# Nanobody substitutions against a bacterial DUF3037 protein

An arginine projects from a helix of the target, a bacterial DUF3037 domain-containing protein, in a site otherwise rich in small and nonpolar residues. All structures and binding changes described here are computed predictions, not experimental observations.

Target sequence: MTGLSPFSYALVRVVPRIERGECVNVGVLLFCKSRDFLALGVRIDDARLAAFSPGLDLGAVRAALAGWAGTCAGDGPAEGKSLGERFGWLTAPRSTIVQPGPTHLGLTGDPEAELARLVELLVG

Starting nanobody: DVQLVESGGGLVQAGGSLRLSCAASGFTFSDYDMYWGRQAPGKGREWVSDISPDGSSKYYASSVKGRFTISRDNAKNTLYLQMNNLKPEDTALYYCVKIEYTGVILKPVWGQGTQVTVSS

Predicted starting complex, target first:
């Protein structure tokens, strides 16, 4: 076995109206503890989002995703927290315009390549 | 080299106004969303406002909406934040921020910040 490591991932979804339960995948958050990897991969299509929800505040979506990326990087309140703590914080249930999906498990030899693959497969 | 240099901070009385500027270089400014963030003493960083590349889409945190105005001048590679009716809780180090992509991965790039202090 040449270097497969367990990883966790969650879809990152835009949920314009939480009471309706409708969402659009915009990214993947991937955590691989043994490889010290936590990153947010995104694929944003403004036209698709506007068509999905014409009243959607795209600026709020941008701000939320920027916040997630900052948490992954350890900026601000995430400074000094482990990658697992950051992942746990980001995947906790919340009532916001950008939300995590359920956490899934897998094995990979290269978490960065896996993240790119999942974004391509699941988001676009 | 990406460089983001903020200016325009200072000491102001509550109710006053300030205009922050961010001079950007090292990238094609007009292609990127731009952001203002801030960090108050003893608190984490928070996102304040953002603006799309052509300026057509803007966002404001609820705490500043109606008081702050984000704008950009793509000919001058400059981002602005007009701050009116300032309150003591607006006291913070204000940062200009660009979000970079490495492949699909998002990473923020922060400027050095400019201090805004609002006295009561």
């Amino acid at each position: 076995m040449t270097g497969l490591s367990p990883f966790s991932y969650a879809l990152v979804r835009v949920v314009p109206r939480i009471e309706r339960g409708e969402c659009v995948n915009v990214g993947v958050l991937l955590f691989c503890k043994s490889r010290d990897f936590l990153a947010l991969g995104v694929r944003i299509d403004d036209a698709r989002l506007a068509a999905f929800s014409p009243g959607l505040d795209l600026g709020a979506v941008r701000a939320a995703l920027a916040g997630w990326a900052g948490t992954c990087a350890g900026d601000g309140p995430a400074e000094g927290k482990s990658l697992g703590e950051r992942f746990g914080w980001l995947t906790a249930p919340r009532s916001t315009i950008v939300q995590p999906g359920p956490t899934h498990l897998g094995l990979t030899g290269d978490p960065e390549a896996e993240l790119a693959r999942l974004v391509e497969l699941l988001v676009g | 080299d990406v460089q983001l240099v903020e200016s325009g901070g200072g000491l102001v009385q509550a109710g006053g106004s300030l205009r922050l500027s961010c001079a950007a270089s090292g990238f094609t400014f007009s292609d990127y969303d731009m952001y203002w963030g801030r960090q108050a003493p003893g608190k984490g960083r928070e996102w304040v406002s953002d603006i799309s590349p052509d300026g057509s889409s803007k966002y404001y945190a609820s705490s500043v909406k109606g008081r702050f105005t984000i704008s950009r001048d793509n000919a001058k590679n400059t981002l602005y934040l007009q701050m009116n009716n300032l309150k003591p809780e607006d006291t913070a180090l204000y940062y200009c921020v660009k979000i970079e992509y490495t492949g699909v991965i998002l990473k923020p790039v922060w400027g050095q910040g400019t201090q805004v202090t609002v006295s009561s």

Numbering runs sequentially along each chain, without an antibody scheme. The arginine, target R62, initially forms salt bridges with binder D33 and D50. In CDR3, binder V104 and L106 make backbone hydrogen bonds to target strand residues V42 and L40. Each variant is built on the current lead, initially the starting nanobody, and its substitutions carry forward only if it becomes the lead.

1. S52→N/P108→Y changes a CDR2 serine that grazes target R62 and a CDR3 proline resting on target A69 and G70. The variant's predicted engagement with the target fades sharply. No reliable binding pose emerges, so contacts cannot assign the loss to either substitution.

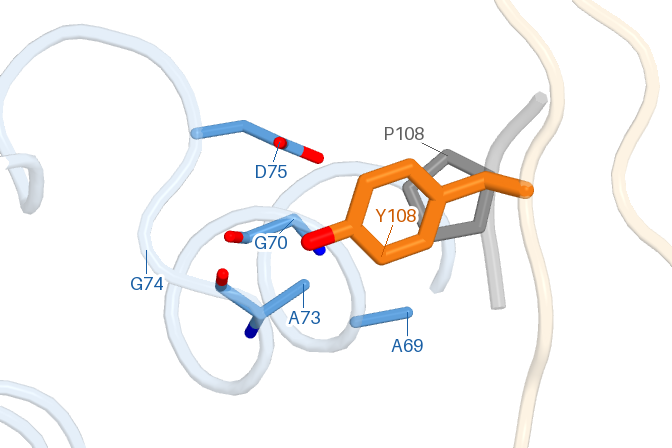
P108→Y, overlaid on the earlier pose near target A69, G70 and D75, with the old side chain gray, the new one orange and target residues blue. In every panel, a dashed line is a polar contact in that particular model; the text goes by what most predictions agree on, which may be fewer bonds.

2. S52→N/Y101→F/V104→P alters the same serine, a tyrosine against target V42, and the strand-pairing valine, which touches target G41 and V119. The takeaway is that predicted binding deteriorates greatly. The complex is too uncertain to show why.

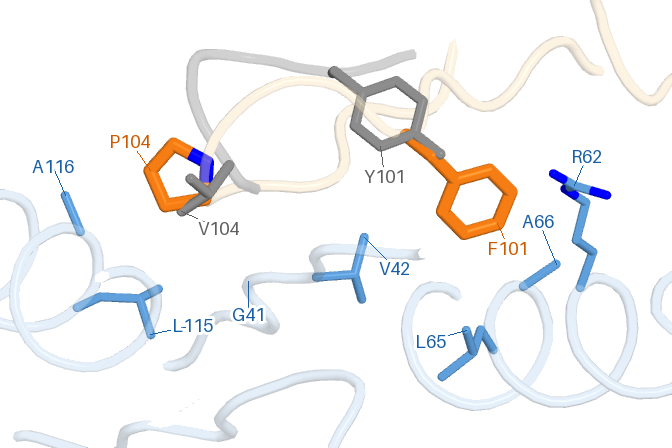
V104→P and Y101→F near target G41, V42 and L65.

3. Y35→W/I99→N/V104→T replaces a CDR1 tyrosine on target R62 and A66, a CDR3 isoleucine on target A66, and the strand-pairing valine. This variant is expected to bind less strongly. Making two nonpolar contacts more polar may contribute, but no dependable structure supports that inference.

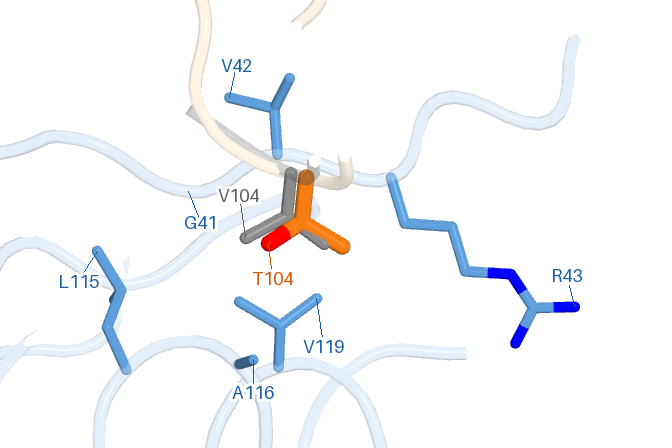
V104→T beside target G41, V42 and V119.

4. Y35→N/I99→M/I105→L changes the same two neighbors of target A66, plus an isoleucine lodged among target A39, E112 and L115. Modelled engagement falls steeply. The binder cannot be placed with confidence, leaving the cause open.

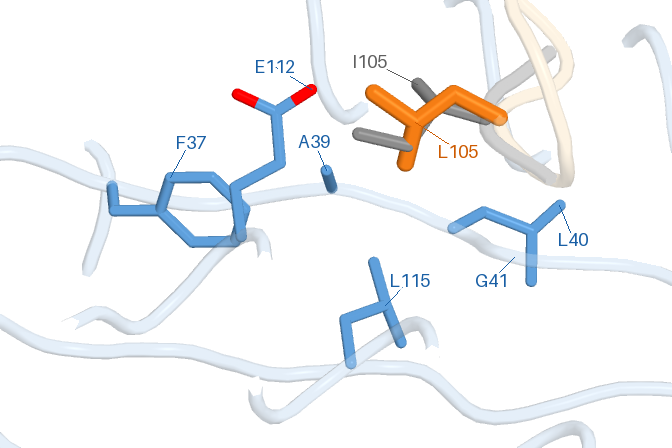
I105→L among target A39, E112 and L115.

5. I99→E/V104→F/P108→F replaces three CDR3 residues that touch, respectively, target A66, target G41 and V119, and target A69 and G70. Predicted binding improves greatly, and this variant becomes the current lead. Binder F104 keeps the backbone bond and extends its packing to target R43, A116 and E120. Binder F108 covers target A66 and A69, while E99 has no stable partner. The rings plausibly supply the gain by covering surface that small alanines leave open, although no substitution is isolated.

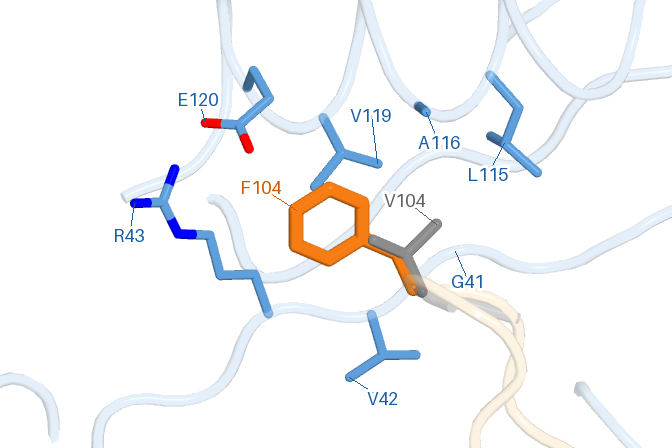
V104→F with target R43, A116, V119 and E120.

6. D50→Q/I51→Y changes a CDR2 aspartate salt-bridged to target R62 and an isoleucine that only brushes it. The variant is predicted to bind less strongly. Binder Q50 scarcely reaches the arginine, Y51 makes no lasting contact, and binder S57 loses its hydrogen bond to target R62. Removing the arginine's charge partner is a likely cause.

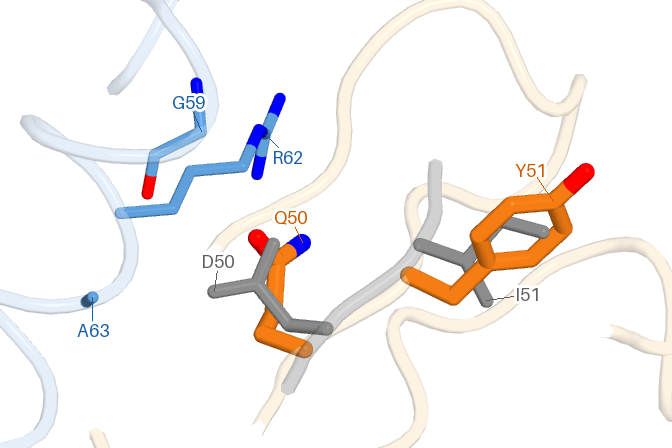
D50→Q and I51→Y near target G59, R62 and A63.

7. Y101→F/F104→A/F108→L alters a tyrosine now barely meeting target V42, the ring spanning target G41, R43, A116, V119 and E120, and the ring over target A66 and A69. Computed engagement weakens. Binder A104 retains the backbone bond but packs only against target V119, and binder L108 reaches only target A66. Reduced coverage probably matters, and binder Y59 also slips off target A60 and A63.

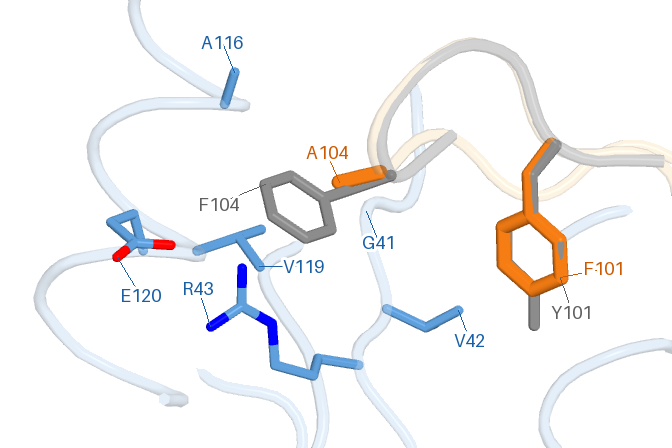
F104→A and Y101→F near target V42, R43 and V119.

8. S52→N/F104→P/F108→Y changes those same two rings and the serine at the edge of target R62. Here predicted binding improves, making this the current lead. Binder P104 keeps the backbone bond to target V42 and touches target A116 and V119, binder Y108 still covers both alanines, and N52 remains marginal. Binder Y101 regains target V42. Since position 104 now packs less, contacts do not readily explain the gain; proline may stiffen the loop in a strand-pairing shape. All three substitutions appeared in variant 1 or 2, so context seems important.

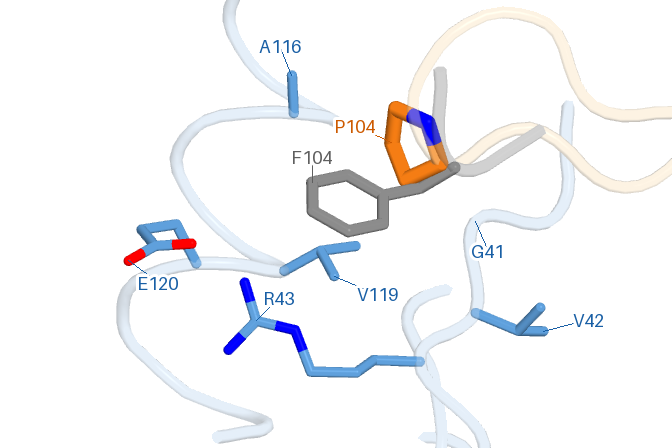
F104→P beside target V42, A116 and V119.

9. D33→N/I105→L neutralizes a CDR1 aspartate lying against target R62 and reshapes the side chain among target A39, E112 and L115. The variant is expected to bind about as strongly, and the lead stands. Both new residues keep the old contacts. Binder D33 has already lost its salt bridge, which may make its charge dispensable.

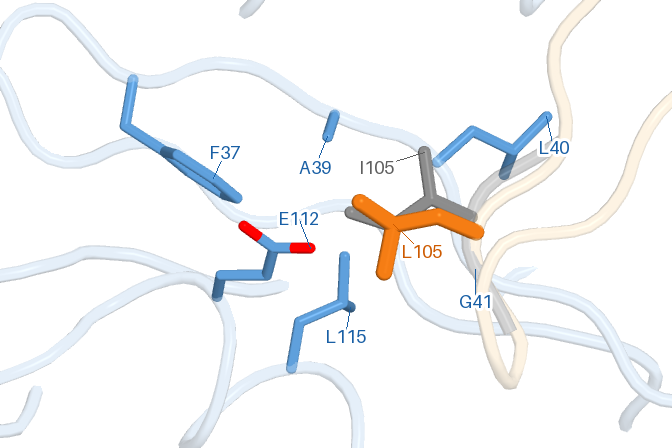
I105→L with target F37, A39, E112 and L115.

10. D33→Y/Y108→F replaces that aspartate beside target R62 and removes the hydroxyl from the ring over target A66 and A69. Predicted engagement intensifies, and the variant becomes the current lead. Binder Y33 packs against target R62 and D46 and hydrogen-bonds to the latter, while F108 keeps both alanine contacts. The arginine's salt bridge passes from binder D50 to E99. Tyrosine's longer reach is a plausible source of the gain, though the two substitutions are not separated.

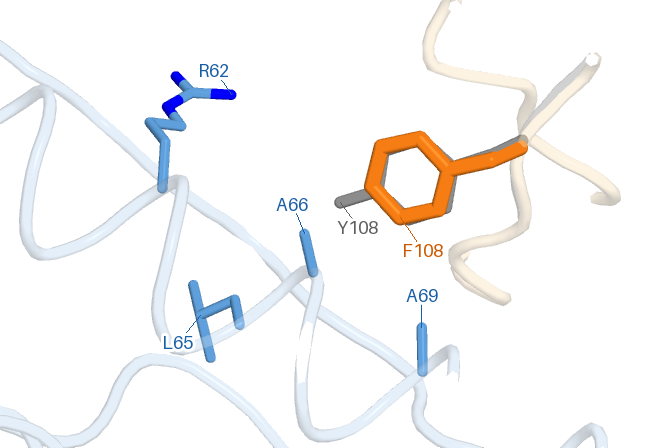
Y108→F near target L65, A66 and A69.

11. Y33→D/P104→V/F108→P restores three starting residues, at positions touching target D46 and R62, target V42, A116 and V119, and target A66 and A69. The result is a large deterioration in predicted binding. Binder D33 loses target D46 and hardly meets the arginine, and binder P108 loses target A66. These losses apparently outweigh the broader packing of binder V104.

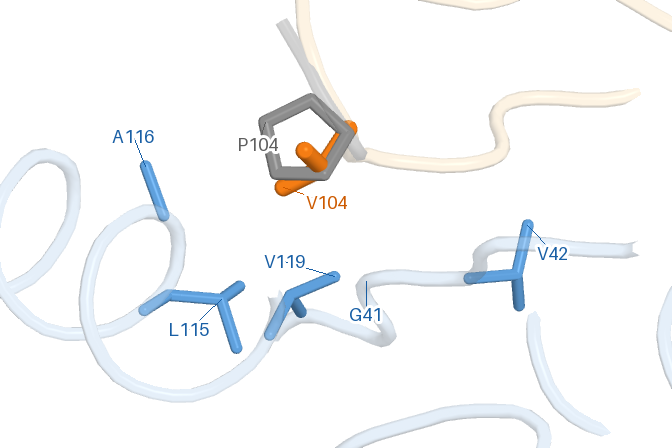
P104→V among target G41, V42, L115 and V119.

12. Y35→W/Y59→M/Y101→S replaces three tyrosines: one on target R62, one across target G59, A60 and A63, and one on target V42. The variant is modelled to bind less strongly. Binder W35 adds target A63 and A66, but binder M59 shifts to target L58 and G59, and S101 loses steady contact. Binder Y33 also parts from target D46, so the cost may be spread across the interface.

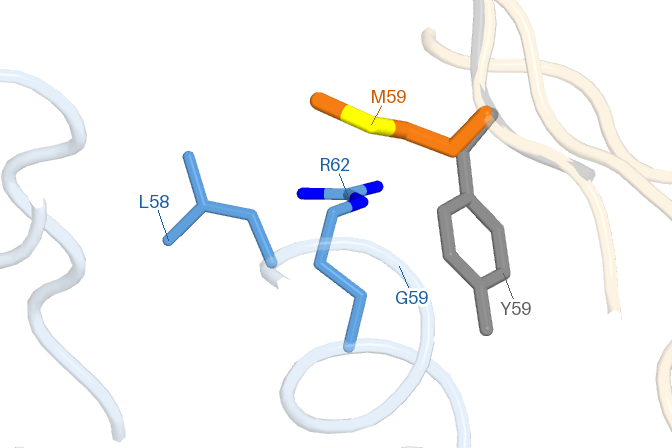
Y59→M near target L58, G59 and R62, with the old binder overlaid on the new pose.

13. Y33→Q/Y101→F changes the tyrosine spanning target D46 and R62 and the one against target V42. Predicted engagement fades markedly. Binder F101 keeps its contact, whereas Q33 retains only the arginine, which binder Y35 no longer packs against. This points tentatively to position 33.

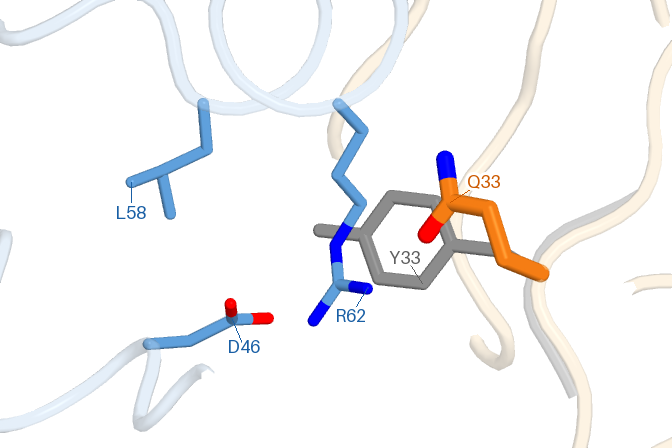
Y33→Q with target D46, L58 and R62.

14. Y33→D/Y101→R puts charges at those same two contact positions. Computed binding deteriorates. Binder D33 misses target D46, binder R101 only skims target V42, and the salt bridge to target R62 returns from binder E99 to D50. Lost aromatic packing and the missing hydrogen bond to target D46 may both contribute.

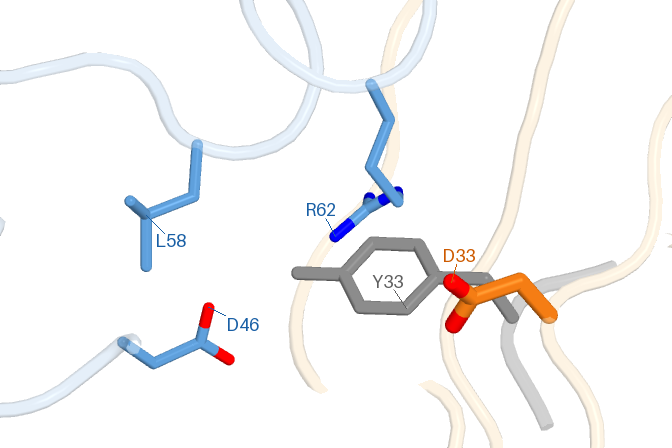
Y33→D near target D46 and R62.

15. Y33→D/Y59→H/Y101→W changes both tyrosines again, along with the one lying across target G59, A60 and A63. The variant is predicted to bind far less strongly. No trustworthy pose is available to explain this, though it fits the other losses that accompany removal of binder Y33.

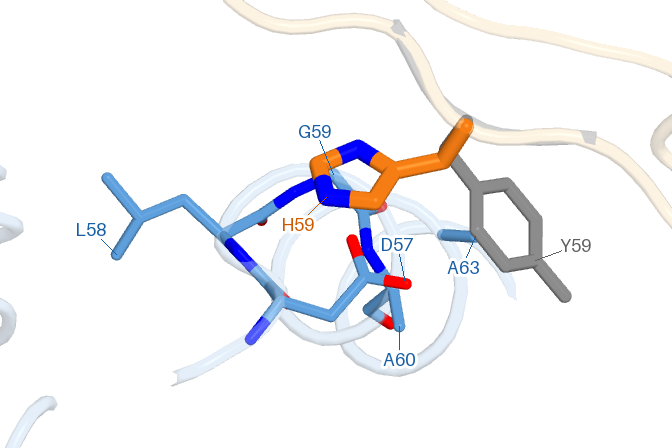
Y59→H overlaid on the earlier pose, near target G59, A60 and A63.

16. Y59→V/P104→F/I105→H replaces that helix-facing tyrosine, the proline on target A116 and V119, and the isoleucine among target A39, E112 and L115. Modelled engagement drops sharply. Binder F104 packs broadly and H105 gains a hydrogen bond to target E112, but binder V59 touches only target G59. Binder Y33 and Y35 lose target D46 and R62, respectively. Because F104 served an earlier lead, the likelier costs are reduced helix coverage or a polar histidine in a largely nonpolar spot.

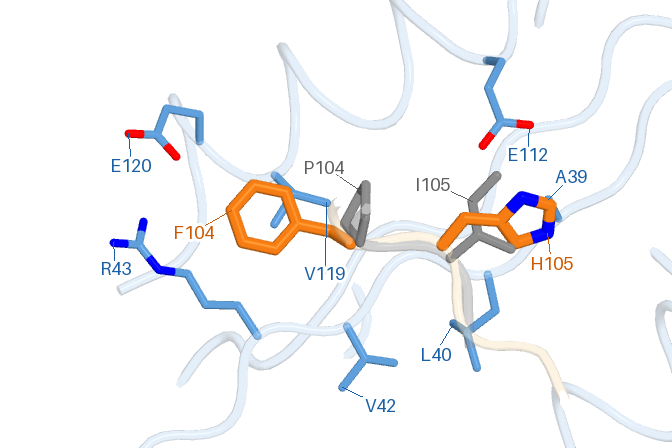
P104→F and I105→H near target A39, V42, E112 and V119.

17. Y35→Q/L106→D alters a tyrosine on target R62 and the leucine that pairs with the backbone of target L40 and nestles among target V42, L65 and A69. Predicted binding deteriorates severely. Burying a carboxylate there should be costly, but the pose is unresolved and neither substitution is tested alone.

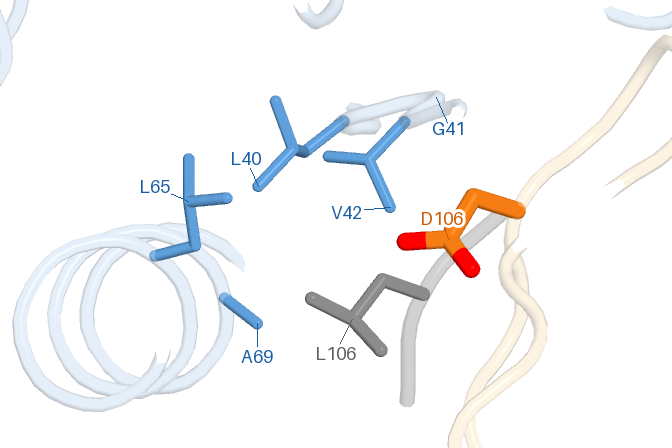
L106→D among target L40, V42, L65 and A69.

18. P53→G/E99→Q/I105→L changes a CDR2 proline without stable target contact, the glutamate paired with target R62, and the isoleucine against target A39, E112 and L115. The variant is expected to bind much less strongly, and no convincing complex emerges. Binder L105 was tolerated in variant 9, so the lost charge or a more flexible CDR2 seems the likelier cause.

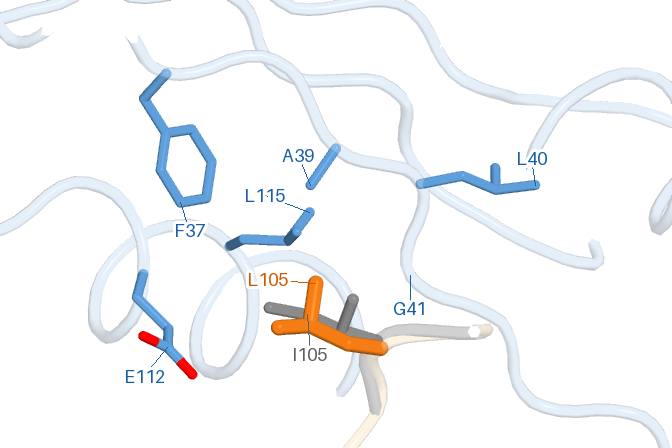
I105→L beside target A39, E112 and L115.

The best design overall is variant 10, which carries D33→Y/S52→N/I99→E/V104→P/P108→F. Its modelled interface is confident, and its predicted binding is far better than that of the starting nanobody.

Final sequence: DVQLVESGGGLVQAGGSLRLSCAASGFTFSDYYMYWGRQAPGKGREWVSDINPDGSSKYYASSVKGRFTISRDNAKNTLYLQMNNLKPEDTALYYCVKEEYTGPILKFVWGQGTQVTVSS

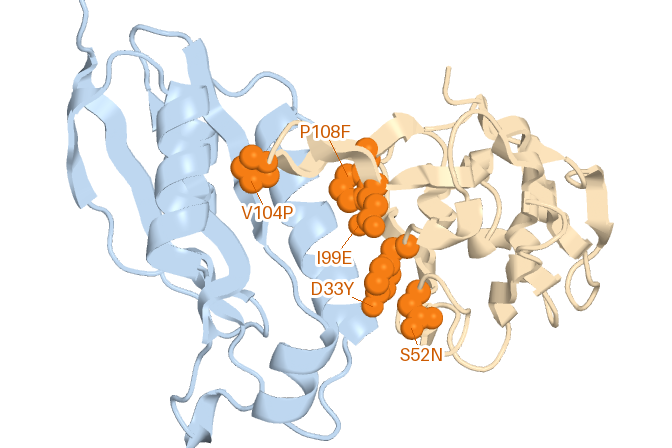
The final complex, with the target pale blue, the binder pale orange and side chains that differ from the start as orange spheres.

The predictions favor a CDR3 that pairs its backbone with target L40 and V42 and surrounds those bonds with nonpolar packing. That means proline or phenylalanine at binder position 104, isoleucine or possibly leucine at 105, leucine at 106, and an aromatic ring at 108 over target A66 and A69. Around target R62, they favor an acidic partner, finally binder E99, and a tyrosine at binder position 33 that also reaches target D46. Binder tyrosines 35, 59 and 101 complete the cover of helix and strand. They disfavor neutralizing the arginine's salt-bridge partner, shrinking the rings at 33, 59 or 108, and placing polar or charged groups at 105 or 106. These preferences are inferred from combined substitutions and may depend on the surrounding sequence.